Target, an SCP domain-containing protein from Cyanophyceae: MGLSFGLGACDRITTNPEATAPLLDVGLIETQVHQLTNEQRIAHNLRPLTTDAALATIARTHSRDMADRQFFDHVNPDGKSPSDRGFAQNYPCRKDYPDYYTEGIAENLYMTDRFNSVTTYNDVPAAYDWMHELDLAEATVQGWMNSPGHRANILTGTYDREGIGVVVDEATHKVYVTQNFC

Starting nanobody, numbered sequentially along the chain: DVQLVESGGGLVQPGGSLRLSCAASGFTFRSYAMGWFRQAPGKEREFIGAISGGGGRAYYADSEQGRFTISRDNSKNTLYLQMNSLRPEDTAVYYCAKNLLEGGPVGVPIEFDYWGQGTLVTVSS

Folding the sequences together gives this model.
Amino acid sequence: MGLSFGLGACDRITTNPEATAPLLDVGLIETQVHQLTNEQRIAHNLRPLTTDAALATIARTHSRDMADRQFFDHVNPDGKSPSDRGFAQNYPCRKDYPDYYTEGIAENLYMTDRFNSVTTYNDVPAAYDWMHELDLAEATVQGWMNSPGHRANILTGTYDREGIGVVVDEATHKVYVTQNFC
Amino acid sequence: DVQLVESGGGLVQPGGSLRLSCAASGFTFRSYAMGWFRQAPGKEREFIGAISGGGGRAYYADSEQGRFTISRDNSKNTLYLQMNSLRPEDTAVYYCAKNLLEGGPVGVPIEFDYWGQGTLVTVSS
């Protein structure tokens, strides 16, 4: 139930605060995902990753695209993989080794409702248990660490840097997280 | 369960061509780079090449990469290896493999966690 009762009659319309999504600081989520990723790497005897602004831009662009075009996939509707999107931004991520090389960026994706539960009245959503920035960051990194392909990305010793891009889709209450590595 | 099933192997004369297929199931195929390997009798498994999840970029292991072409059809969950100008030294069991990393890089070599059963290619007169 709304908690605004008792204010002056002309000040506010009473609302149910459990129905209204709180503002999310996506930059804070990005920072917290980065910190939690590095906690996992340090716990596994790996060097922490540095942040990379170009990778963050690539990551945020993909999160935006997933929200705007309503898909959840490494390969976008135009057929572009994470490495293709990196190449398009002059970010080939070439790494040379004595006997071989690699090219292309790696990618972890996460999508979640920004709430733990919703209560409906007469089939209308009325009360949400909203997640906040740290909740979303923790769910993201734990989800990745519990998934072998995503975990392998986080624990790859040859990565030096990452970029993280978070987008909130206000219409669907979904949060999209893209993590790109080089 | 991840499954990779190679097919299309057989006996072919020197100078001939062969196209191998790898049918994939049990994972989101397009999310992973895929690779081809081969193992000749008495030799260690040898990396041939890899292709990005979207299929836009392929990488090959050696200076003769012009004879082999890797492609994929994400709508059919199938990886391909086109081999041209085959030589007796190309005789081997050919394996497809799935990259460990979701959305990960391609190159020579990269880490793979699942392998097919292989298909035998014999190049002989």

All structures and binding outcomes here are computed, and none is measured.

## Mutant 1

What happens to binding with arginine in place of the binder's Pro105 and valine in place of Gly107?

Prediction: Decline. In the starting design's CDR3 loop, Pro105 rests on target Gly104, and Gly107 grazes target Tyr101 and Thr102. The mutant cannot be placed reliably on the target, and neither replacement can be singled out.

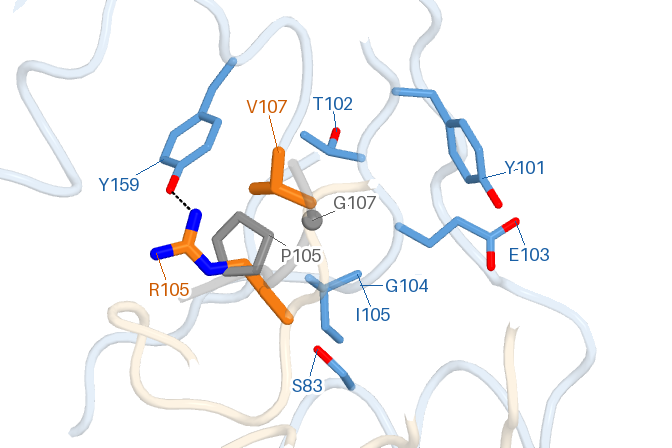
Arg105 and Val107 (orange) replace the old residues (gray) near target Tyr101, Thr102 and Gly104 (blue). Dashes in these pictures mark polar contacts in a single prediction; the description keeps to bonds found in a majority of the models.

## Mutant 2

Could you tell me whether affinity improves with leucine in place of the binder's Ser52 and glutamate in place of Gly55?

Prediction: Yes, modelled affinity improves. Neither CDR2 position has a steady contact beforehand. Now Leu52 lies against target Phe87, and Glu55 forms a salt bridge with target Lys80 and a backbone hydrogen bond to target Asp84. Together these gains seem to outweigh the nearness of two negative charges, Glu55 and Asp84. This becomes the working design.

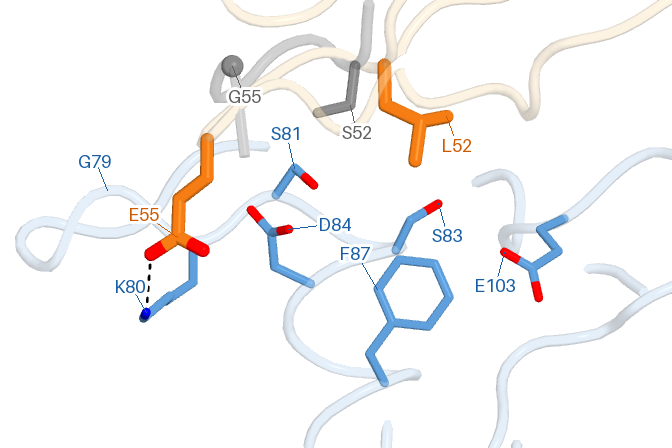
Replacements Leu52 and Glu55, with target Lys80, Asp84 and Phe87.

## Mutant 3

May I ask whether tryptophan in place of the binder's Arg30, with glutamine in place of Glu102, is bad news for binding?

Prediction: Yes, it is bad news. In CDR1, Trp30 still touches target Val75 but loses arginine's salt bridge to target Asp73. In CDR3, Gln102 keeps the hydrogen bond to target His74. The lost bridge is a plausible cause, though binder Leu52 also slips off target Phe87.

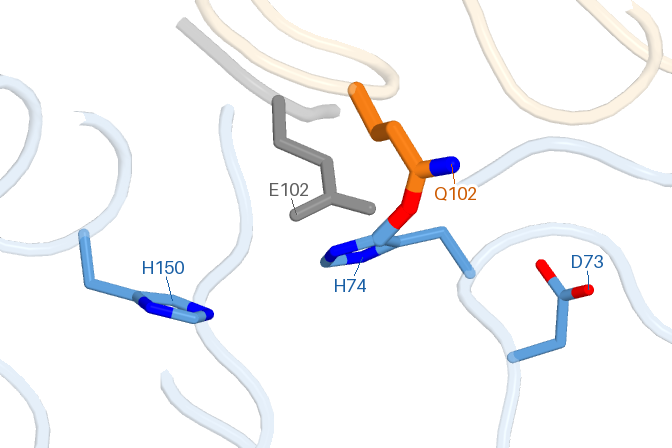
Glutamine in place of Glu102, with target Asp73, His74 and His150.

## Mutant 4

Does the working design lose or gain affinity with isoleucine in place of Arg30, glycine in place of Arg57 and threonine in place of Leu100?

Prediction: It is expected to lose a great deal. No dependable pose emerges. The replacements remove the arginines that pair with target Asp73 and Glu103, and put a smaller, polar residue where Leu100 meets target Ala152. Any of these could contribute.

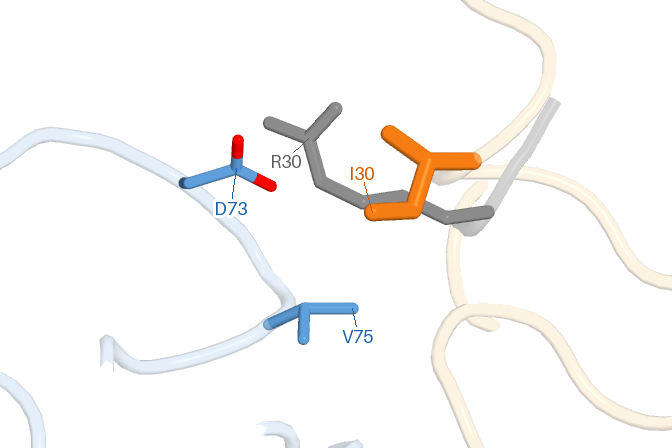
Isoleucine in place of Arg30, with target Asp73 and Val75.

## Mutant 5

What word describes the effect on binding of isoleucine in place of the binder's Arg30, phenylalanine in place of Gly54 and threonine in place of Val106?

Prediction: Decline, and a large one. The pose is uncertain, but isoleucine cannot form a salt bridge with target Asp73. Phenylalanine may also crowd the spot where Gly54 skims target Gly79 and Ser81, while threonine adds polarity near target Thr102.

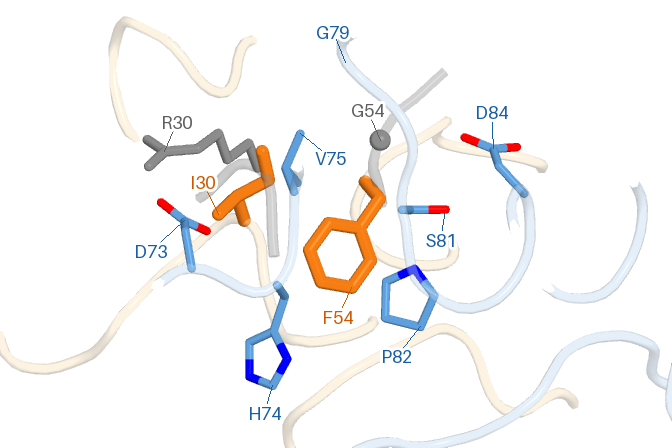
Replacements Phe54 and Ile30, with target Asp73, Val75, Gly79 and Ser81.

## Mutant 6

Would you say affinity improves with isoleucine in place of the binder's Gly103 and lysine in place of Pro105?

Prediction: No, computed affinity drops sharply. In the working design, Gly103 hydrogen-bonds to target Glu107, backbone to backbone, and Pro105 sits against target Gly104 and Ala106. So close an approach may leave no room for a branched side chain at 103, though there is no reliable mutant pose to confirm it.

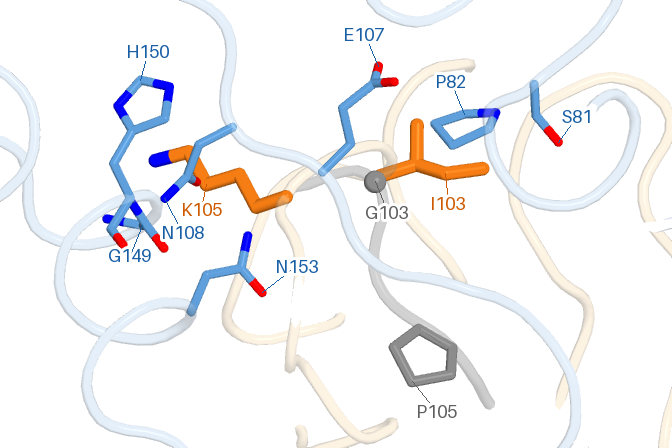
Replacements Ile103 and Lys105 laid onto the earlier pose, with target Pro82, Glu107 and His150.

## Mutant 7

Is it bad news for the binder to have alanine in place of Arg30, isoleucine in place of Leu52 and lysine in place of Tyr59?

Prediction: Yes, binding is expected to weaken. Beyond removing the partner of target Asp73, this reshapes the side chain touching target Phe87. It also removes a ring that lies on target Tyr101 and hydrogen-bonds to target Glu103. With the pose unsettled, we cannot tell whether lysine finds that glutamate.

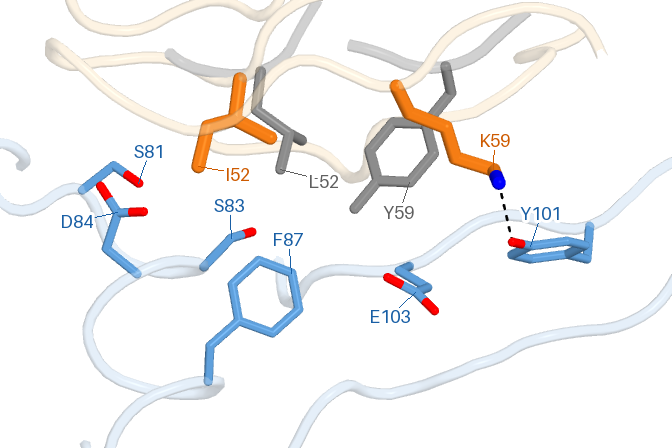
Replacements Lys59 and Ile52, with target Phe87, Tyr101 and Glu103.

## Mutant 8

Is affinity lost or gained with serine in place of the binder's Tyr32, aspartate in place of Gly107 and tyrosine in place of Pro109?

Prediction: The mutant gains modelled affinity. Where glycine only brushes the target, Asp107 hydrogen-bonds to target Thr158. Tyr109 keeps proline's contact with target Tyr100 and also reaches Tyr97, while the binder's framework residue Phe47 settles against that same Tyr100. Position 32 has no steady contact either way, so the CDR3 pair seems the likelier source. All three replacements enter the working design.

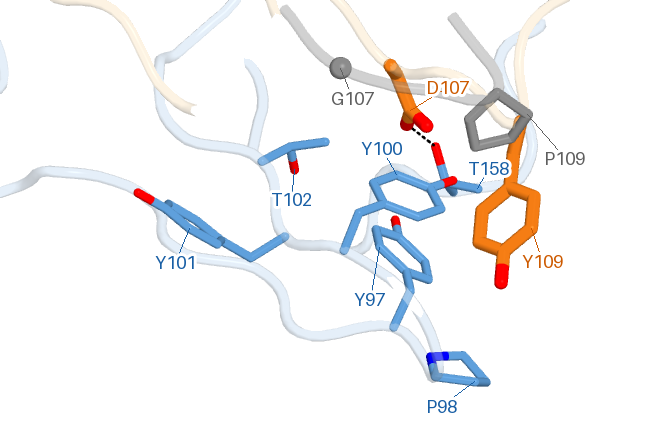
Replacements Tyr109 and Asp107, with target Tyr97, Tyr100 and Thr158.

## Mutant 9

How does binding respond to lysine in place of the binder's Glu55 and serine in place of Val106?

Prediction: Decline, a steep one. Glu55 pairs with target Lys80, so reversing its charge probably turns attraction into repulsion. Val106 only grazes target Thr102, but serine could alter the loop. No trustworthy pose is available to check either idea.

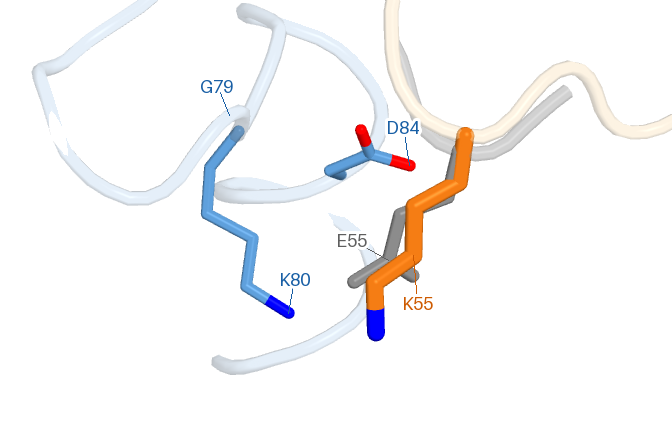
Lysine in place of Glu55, with target Gly79, Lys80 and Asp84.

## Mutant 10

Can you tell me whether affinity improves with tryptophan in place of both Ser31 and Arg57 of the binder, and valine in place of its Gly104?

Prediction: No, expected affinity falls a long way. Arg57 leans on target Phe87, Ser31 lightly touches target His74, and Gly104 skims target Ala106. All three grow bulkier, so crowding is plausible, although the mutant's placement is unresolved.

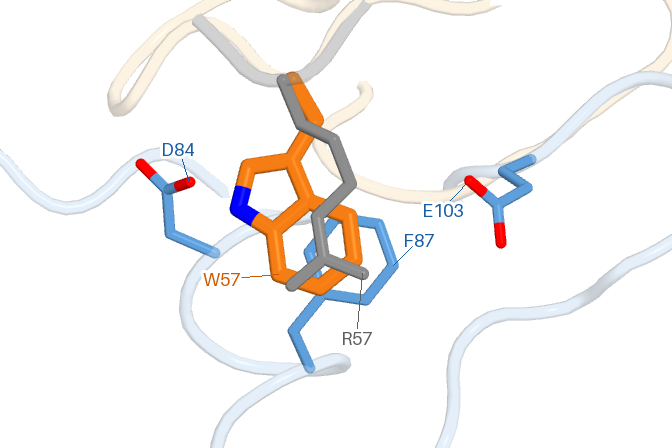
Tryptophan in place of Arg57, laid onto the earlier pose, with target Asp84, Phe87 and Glu103.

## Mutant 11

Is phenylalanine in place of the binder's Arg57, with proline in place of Gly103, bad news for binding?

Prediction: Yes, very bad news. No convincing pose is found. Phenylalanine might stack on target Phe87, but it lacks arginine's attraction to nearby target Glu103. Proline stiffens the backbone and removes its amide hydrogen where Gly103 approaches target Glu107. Either could be costly.

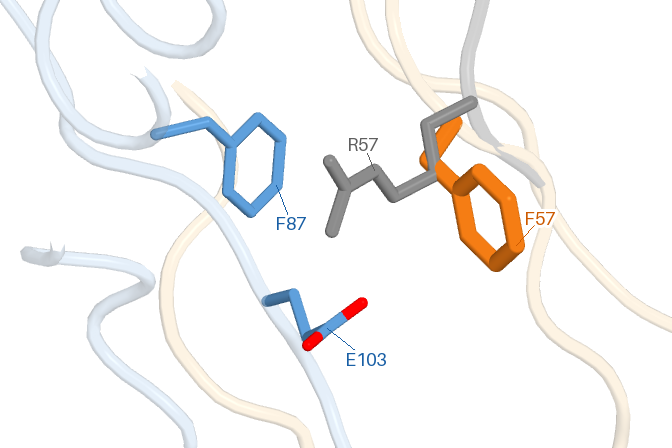
Phenylalanine in place of Arg57, laid onto the earlier pose, with target Phe87 and Glu103.

## Mutant 12

Does the working design lose or gain affinity with isoleucine in place of Pro105 and lysine in place of Tyr109?

Prediction: It is expected to gain. The binder's Ile105 keeps proline's contact with target Gly104 and adds one with the target's own Ile105. Lys109 stays against target Tyr97 but gives up Tyr100. The added hydrophobic packing may explain the gain, though neither replacement is tested alone. Both are carried forward.

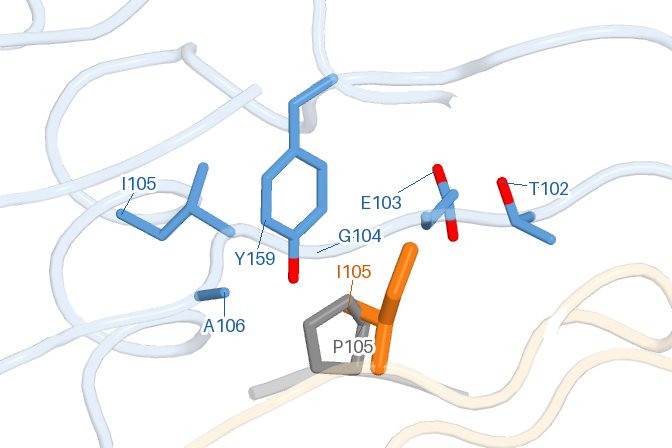
Isoleucine in place of Pro105, with target Gly104, Ile105 and Ala106.

## Mutant 13

Which word sums up the effect on binding of tyrosine in place of the binder's Gly103 and valine in place of its Ile105?

Prediction: Decline, by a wide margin. A large ring could disrupt Gly103's backbone hydrogen bond to target Glu107, and valine has less reach toward target Gly104 and Ile105. Both are inferences, since the mutant has no clear pose.

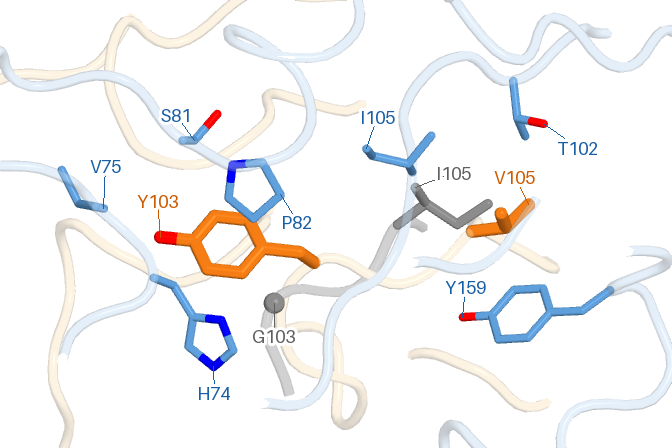
Replacements Tyr103 and Val105, with target His74, Pro82 and Ile105.

## Mutant 14

Does affinity improve with arginine in place of the binder's Glu102, alanine in place of Gly103 and leucine in place of Ile105?

Prediction: No, computed affinity drops heavily. Glu102 hydrogen-bonds to target His74 and nestles against Gly149 and His150, a site that may not suit a long, positive side chain. Even alanine may crowd the approach to target Glu107, and leucine branches differently from isoleucine. Without a reliable pose, the cause stays open.

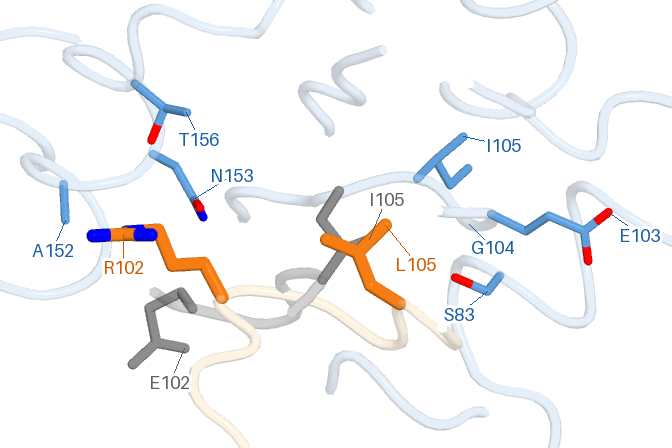
Replacements Arg102 and Leu105, with target Gly104, Ile105, Ala152 and Asn153.

## Mutant 15

May I ask whether serine in place of the binder's Arg30, with valine in place of Asp107, is bad news for binding?

Prediction: Yes, binding is expected to be far weaker. Ser30 loses the salt bridge to target Asp73 and scarcely reaches Val75. Asp107 by now hydrogen-bonds to target Tyr97 and Tyr100, whereas nonpolar Val107 merely brushes target Tyr101 and Thr102. Contacts shift elsewhere too, but losing both polar anchors is the likely explanation.

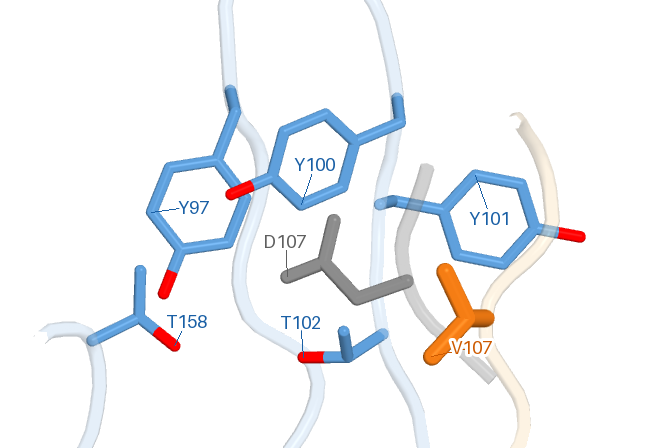
Valine in place of Asp107, with target Tyr97, Tyr100, Tyr101 and Thr102.

## What the predictions favor

The best design overall is mutant 12: DVQLVESGGGLVQPGGSLRLSCAASGFTFRSSAMGWFRQAPGKEREFIGAILGGEGRAYYADSEQGRFTISRDNSKNTLYLQMNSLRPEDTAVYYCAKNLLEGGIVDVKIEFDYWGQGTLVTVSS

It carries Ser32, Leu52, Glu55, Ile105, Asp107 and Lys109. It is predicted to bind far better than the start, with moderate confidence in the modelled interface.

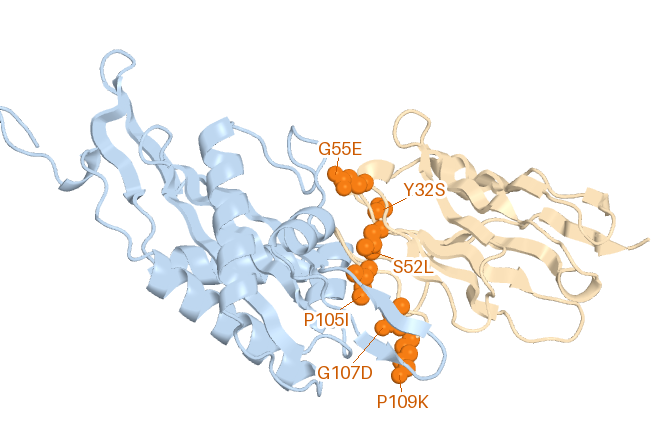
The final complex, with the target pale blue, the binder pale orange and side chains that differ from the start as orange spheres.

Because replacements always come in groups, preferences at single positions are inferred. In CDR1 and CDR2, the predictions favor complementary charges: Arg30 for target Asp73, Glu55 for target Lys80 and Arg57 for target Glu103. Beside these, they favor leucine at 52 against target Phe87 and tyrosine at 59 against target Tyr101.

In CDR3, they favor leucines at 100 and 101 on target Ala152, glutamate at 102 by target His74, and glycine at 103 for a close backbone approach to target Glu107. Isoleucine suits 105, and the target's Tyr97 and Tyr100 patch suits a hydrogen-bonding aspartate at 107, with tyrosine or lysine at 109.

The predictions argue against giving up either arginine, reversing the charge at 55 or 102, or placing a positive residue at 105 or valine at 107. They also argue against any side chain at 103, where every mutant lacking the glycine fares far worse.